Designing a minibinder against a Sphaerobacter HPF/RaiA protein

An exposed helix rich in alanine poses an awkward chemical problem. Its methyl groups offer little to grip, and the arginines and histidines among them need either water or suitable partners. Such a helix, with a neighboring strand and loops, forms the site on this HPF/RaiA family ribosome-associated protein from Sphaerobacter. All structures and binding outcomes here are computed predictions, not measurements.

The target sequence is MRIHSNNPDLLTTALHATLAREAALLTHRLRGALQDPPLIDVTLTHRPDREDYTVHLLLRLEDRDLTATGEGSTPGVAIRDAFDALADAITPCIVARRRPAHVSTAESRS

The starting binder is SNIITLVLPLPYYEDGRPVITYFQFTVPEEEREKLREEFEEFPERAIEEELDFDEFLEAFDEFIEKLEQ

Folding the sequences together gives this model.
């Protein structure tokens, strides 16, 4: 997971833990569709004159990239909103595209 | 202050039990000792108590609340 912000002071220990919690939840919900921990790029933007936070997520899957955006009055609210939107975006892809056959590419030697 | 990449342990949930997984964080170097201390205790507790997924999320939320203080 990579984390970016226009204000690095927002990148607190609690923010990192919140992001990790949401990633753990997402991976649990997507068990069987994601074999490895997903690569998620996070961008947190603060507009101080509006007391508004925006979180942009980029999830890299094997066959595509998915994005989602969330907003909120606090960083935590914006993060949860973004991860909810990402989960909603992933669910149709899993249902429509779930294939057991991609395992046949045997790069790892057993 | 320098920006560094830390690999921190967090509990993950796999095969119906907590396991340790490592996440990469980009943080200021002066935060290194604080983050390692705070992140070390929580995953160890989650594994030893064999939390289910609901308990795991609740414990994670408690951990986050502590960090916000």

The binder's second helix lays F53, L57, F60 and I64 along the target helix, while its two strands and first helix cover the flank. Each mutant is built on, and compared with, the best design so far, which I call the reference.

We begin with E31L, in the binder's first helix, where the glutamate only grazes target T13. Predicted affinity increases. The leucine rests against target T12, and binder T26 gains a backbone hydrogen bond to target M1. A nonpolar side chain probably settles more easily here than a carboxylate, which is costly to strip of water. E31L is carried forward.

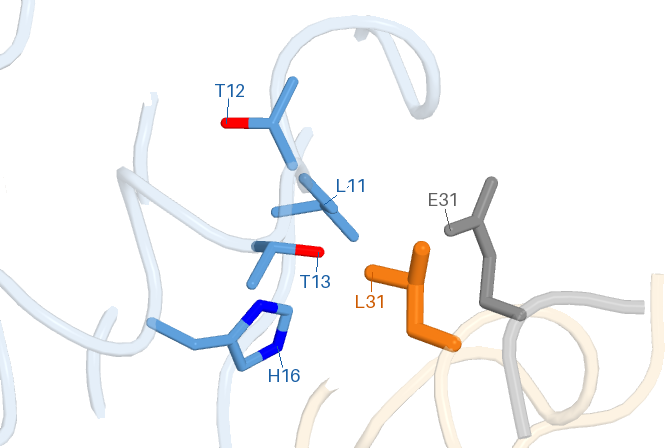
E31L near target L11, T12, T13 and H16, with the old side chain gray, the new one orange and target residues blue. These views use one predicted model apiece and draw its polar contacts as dashes; the text follows the consensus of the predictions, so the two can differ.

F23V and K34E come together. Binder F23, in the second strand, lies against target P37, and K34, in the first helix, against target T13. Modelled binding is enhanced. The valine only brushes target M1 and P37, while the glutamate keeps the T13 contact and adds a hydrogen bond. That bond or the reduced bulk could be responsible, and both substitutions enter the reference.

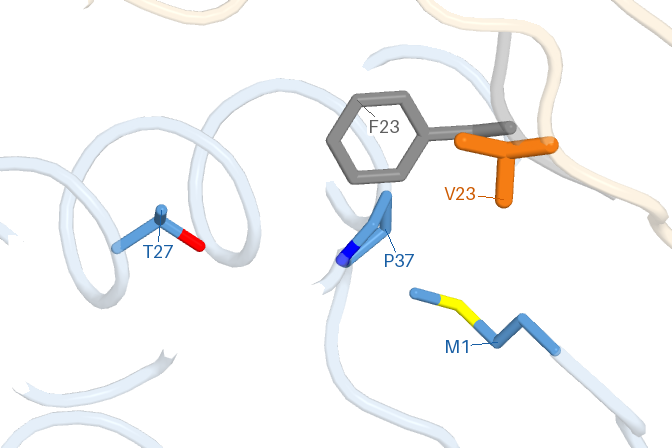
F23V with target M1, T27 and P37.

Q24E and P28S alter the second strand, where Q24 makes a backbone hydrogen bond to target M1 and P28 leans on target L11. The pair is predicted to underperform the reference badly, and no reliable bound structure emerges. Added charge or the loss of proline's rigidity might disturb the strand, but I cannot separate them.

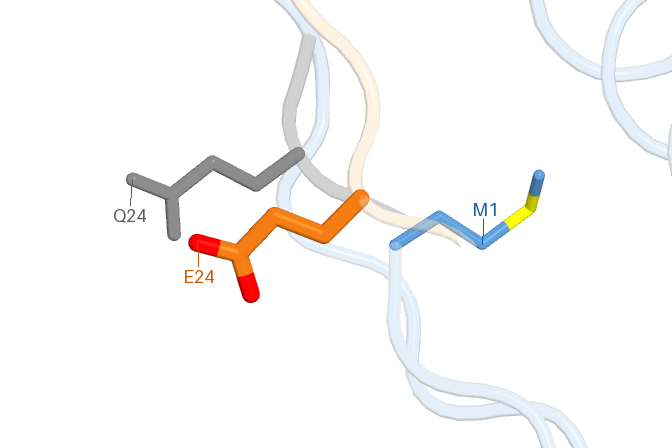
Q24E beside target M1.

In the same strand, T26E replaces a threonine that touches target R2 and hydrogen-bonds with target M1, I3 and H16. Predicted affinity falls sharply. Glutamate keeps the M1 backbone bond and forms a salt bridge with R2, but the I3 and H16 bonds disappear, as does binder T21's contact with target P37. In this reference, an exposed ion pair apparently cannot repay those losses.

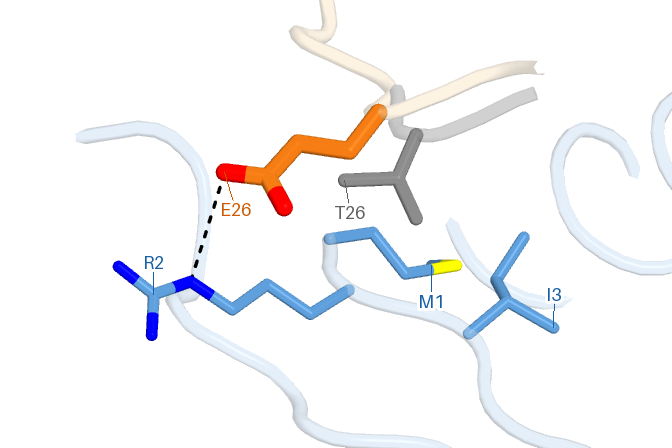
T26E with target M1, R2 and I3.

L31I and L57A change a leucine in each helix, the first touching target T12 and the second target R21. Computed binding is greatly diminished, with no trustworthy placement of the binder. Isoleucine branches close to the backbone and suits helices less well, while alanine gives up most of leucine's reach. Either could be at fault.

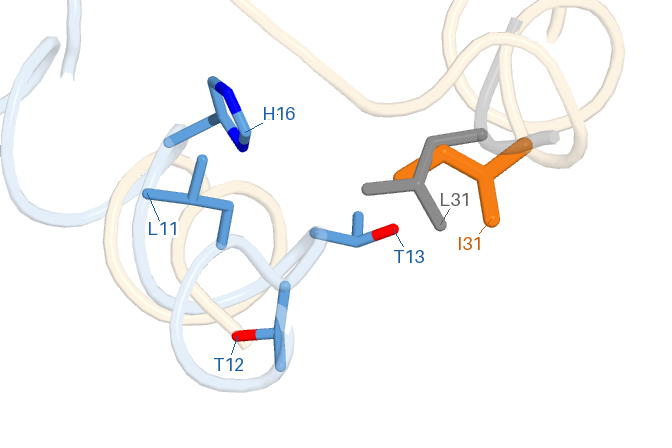
L31I, laid onto the earlier design's pose, with target L11, T12, T13 and H16.

L10E is paired with E34Q. First-strand L10 contacts target A20, and E34 hydrogen-bonds to target T13. The mutant ranks far below the reference in predicted binding. Glutamine preserves the T13 bond, whereas E10 leaves A20 and just reaches target H28. Binder V23 picks up target A23, but Y12, T21 and T26 each lose packing. I suspect the charge at position 10, though it is not tested alone.

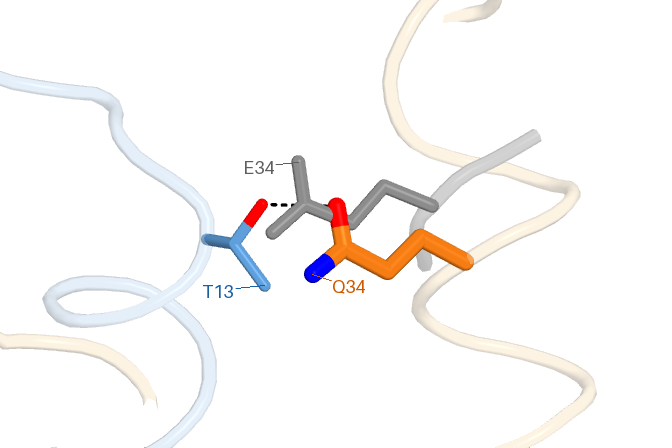
E34Q beside target T13.

F60M changes the second-helix phenylalanine lying over target A20 and R21. Predicted affinity decreases. Methionine touches the same residues, so the contacts alone do not explain this. A broad, rigid ring plausibly covers this shallow surface better than a flexible chain.

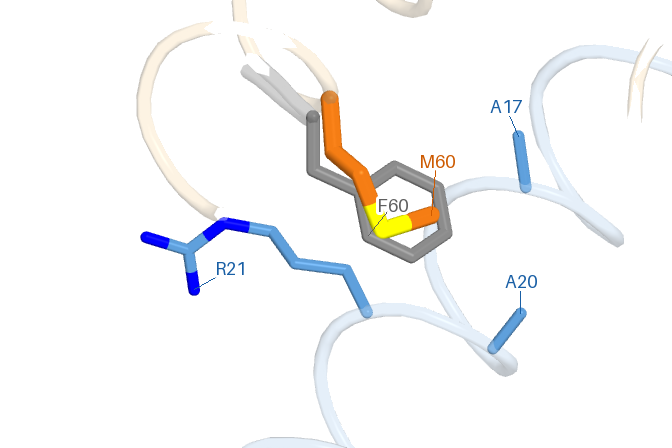
F60M with target A17, A20 and R21.

F53G acts near the start of that helix, where the ring spans target A24, L25 and H28. Modelled binding is severely weakened, and the complex cannot be placed with confidence. Glycine removes the whole nonpolar contact and tends to destabilize helices, so both packing and fold may suffer.

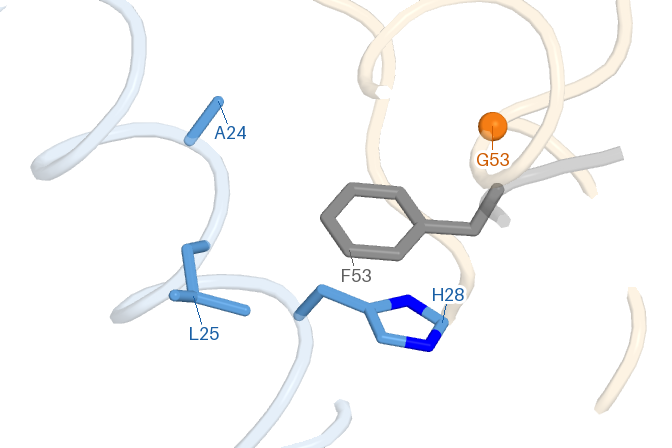
F53G, laid onto the earlier design's pose, with target A24, L25 and H28.

P28K and L31E replace the binder residues resting on target L11 and T12. The prediction puts this mutant far behind the reference. The lysine forms a salt bridge with target D9, but the glutamate only skims T13, and binder Q24 loses its backbone bond to target M1. Binder F25 trades M1 for H16. Undoing the helpful E31L probably accounts for some of the drop, and losing the proline may add to it.

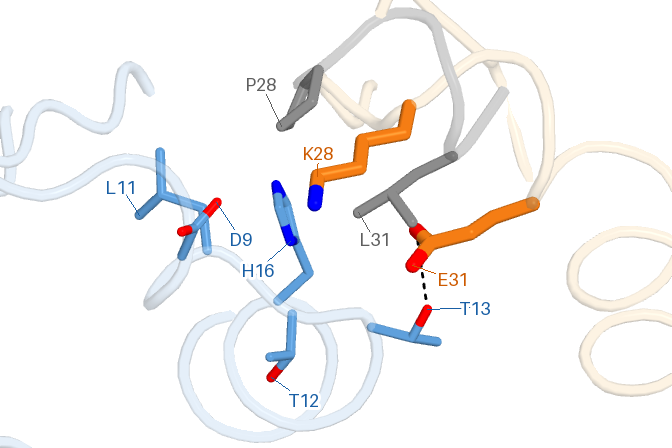
P28K and L31E with target D9, L11, T12, T13 and H16.

F60R returns to the ring covering target A20 and R21. Predicted affinity drops steeply, leaving no dependable model of the complex. Arginine would bring positive charge against an alanine and another arginine. Together with the milder loss from methionine, this suggests that the position needs nonpolar character and benefits from a ring.

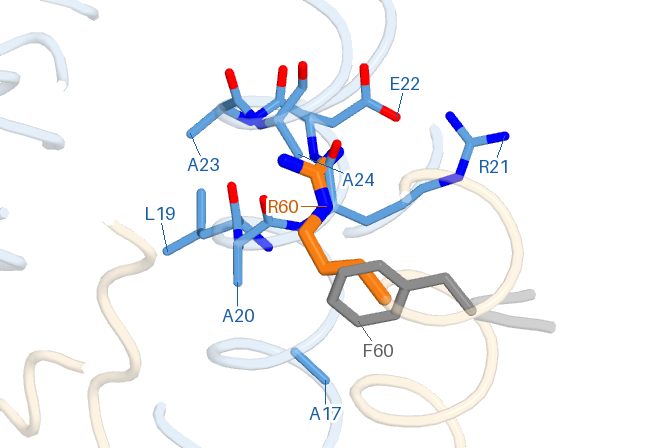
F60R, laid onto the earlier design's pose, with target A17, A20, R21 and their neighbors.

One residue along, D61Y replaces the aspartate that forms a salt bridge with target R21. Computed binding is much diminished, and no convincing bound arrangement is found. Tyrosine cannot balance the arginine's charge and may crowd it. That ion pair, flanked by nonpolar packing, seems important.

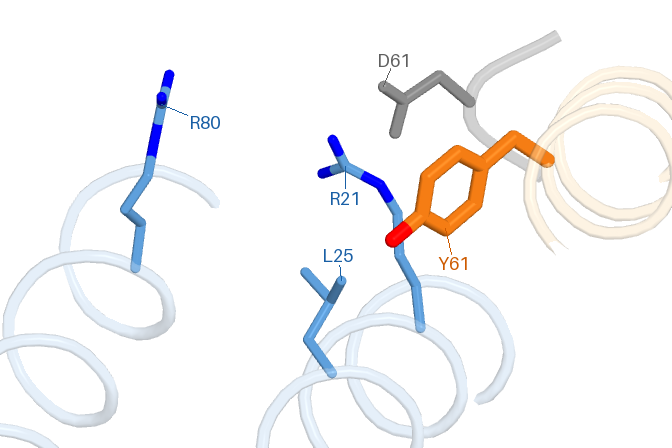
D61Y with target R21, L25 and R80.

I20T changes a second-strand residue with no consistent target contact. It is predicted to outperform the reference. The threonine hardly reaches target D36, and the larger changes lie elsewhere. Binder Y12 leaves target T27 to stack against and hydrogen-bond with H28, and binder E14 pairs with target R31, while L10 and T21 lose packing. The benefit looks indirect, perhaps from a shift of the strands. I20T is kept.

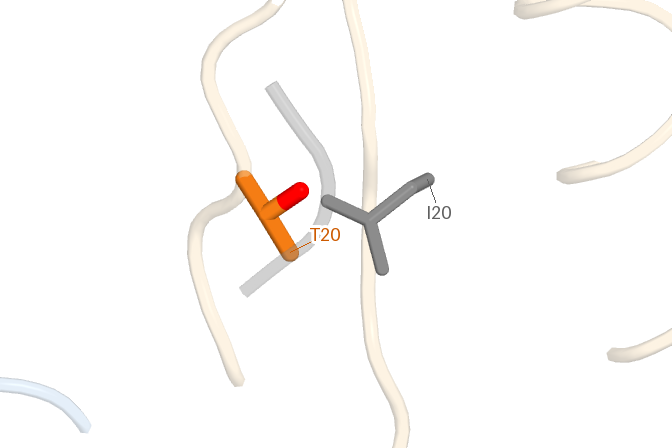
I20T, with the old binder laid onto the new pose and no target residue close enough to draw.

Y22M and Q24W lie further along that strand. Y22 touches target D36 and P37, with a backbone hydrogen bond to D36, and Q24 touches P37 while bonding to the M1 backbone. Predicted affinity is reduced. Methionine makes no lasting contact, and tryptophan keeps the M1 bond but loses P37. Binder L10 regains target A20, while Y12 loses its packing against H28. A looser hold on the D36–P37 loop is the likely cost.

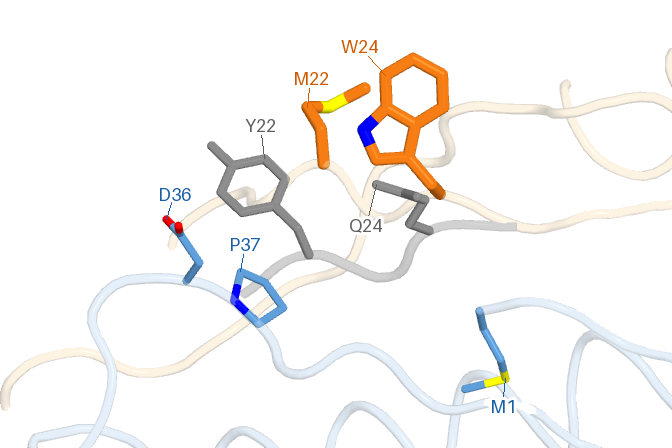
Y22M and Q24W with target M1, D36 and P37.

L10D comes with L57M. Binder L10 now only brushes target A20 and A24, and L57 still lies against R21. Modelled binding is diminished. Methionine retains R21, and the aspartate sits loosely near target H28 and R31. Binder L8 and Y12 find new packing, but the Y12–H28 hydrogen bond and E14–R31 salt bridge vanish. Their loss may explain the result, although neither substitution is isolated.

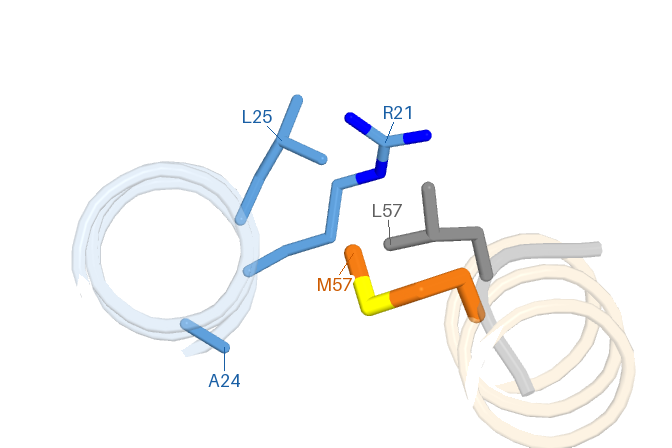
L57M with target R21, A24 and L25.

Y12N and E34K replace two hydrogen-bonding residues, the first-strand tyrosine against target H28 and the first-helix glutamate at target T13. The mutant is predicted to underperform the reference by a wide margin, with no credible docked structure. Lysine occupied position 34 in the starting design, so I lean toward the lost tyrosine as the cause, since asparagine has neither its reach nor its ring.

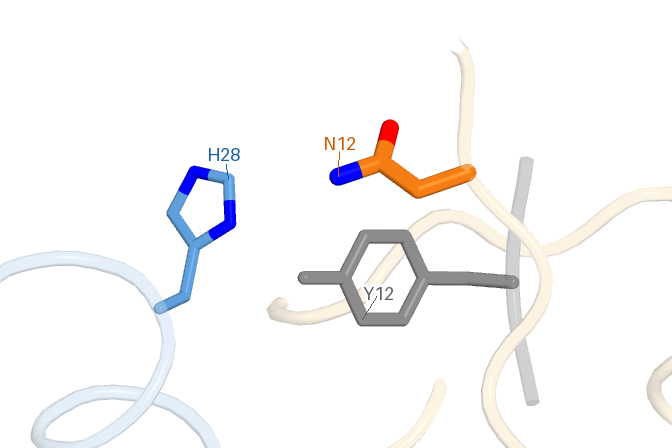
Y12N, laid onto the earlier design's pose, beside target H28.

E14M and R32A remove first-strand E14, the salt-bridge partner of target R31, and first-helix R32, which has no regular target contact. Predicted affinity rises. Methionine lies against target H28 and R31, and the alanine stays clear of the target. Binder L31 and D61 gain packing with target H16 and R21, while E34 loses its T13 bond and E38 and F63 lose contacts. Covering the histidine ring and arginine stem may be worth more than an exposed ion pair, though R32A could contribute. Both join the reference.

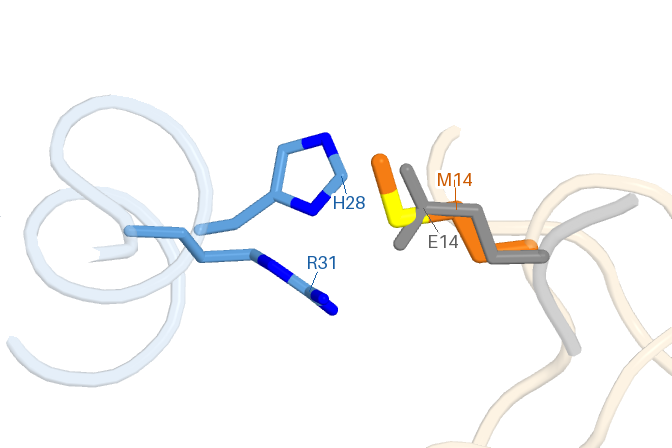
E14M with target H28 and R31.

T26E is tried again in this background, where the threonine touches target R2 and bonds to the M1 backbone. Computed binding is essentially preserved, and the reference stays as it is. Glutamate keeps both interactions. The I3 and H16 hydrogen bonds were already absent, which may be why a previously costly substitution is now neutral.

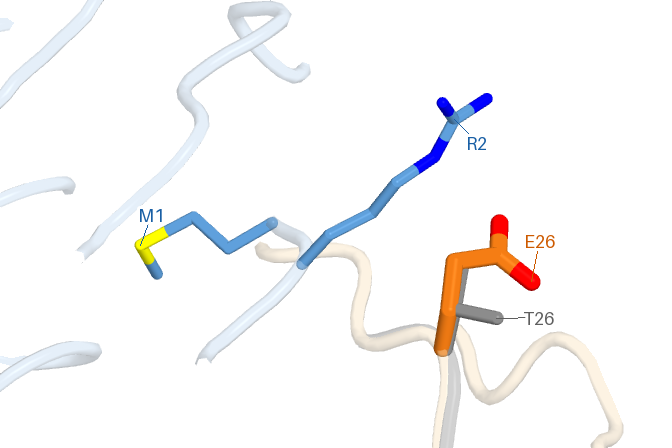
T26E with target M1 and R2.

The best design overall carries E14M, I20T, F23V, E31L, R32A and K34E. It has a confidently modelled interface and is predicted to bind far better than the start.

Its sequence is SNIITLVLPLPYYMDGRPVTTYVQFTVPEELAEELREEFEEFPERAIEEELDFDEFLEAFDEFIEKLEQ

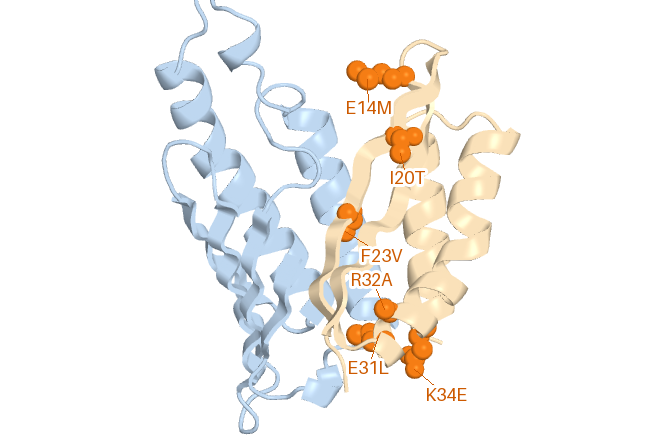
The whole final complex, with the target pale blue, the binder pale orange and side chains that differ from the start as orange spheres.

The predictions favor broad nonpolar cover for the target helix. Phenylalanine at binder 53 belongs over target L25 and H28, and at 60 over A17, A20 and R21, with F25, L35, F39, L57 and I64 completing the surface. Binder D61 supplies negative charge for target R21 and, in the final model, R80. At one end of the helix, the models prefer leucine at binder 31, near target H16. At the other, they support tyrosine at 12 and methionine at 14 around target H28 and R31, though these were changed only in pairs. Along the edge, binder Q24 and T26 hold target M1 through backbone hydrogen bonds, while T21 and Y22 engage D36, with threonine favored nearby at 20.

The same predictions argue against shrinking or charging the central rings, replacing D61 with a bulky neutral residue, or trading existing packing and hydrogen bonds for an exposed salt bridge. Acidic residues at binder 10 and replacements of P28 also appear only in poorer mutants, although always alongside another substitution.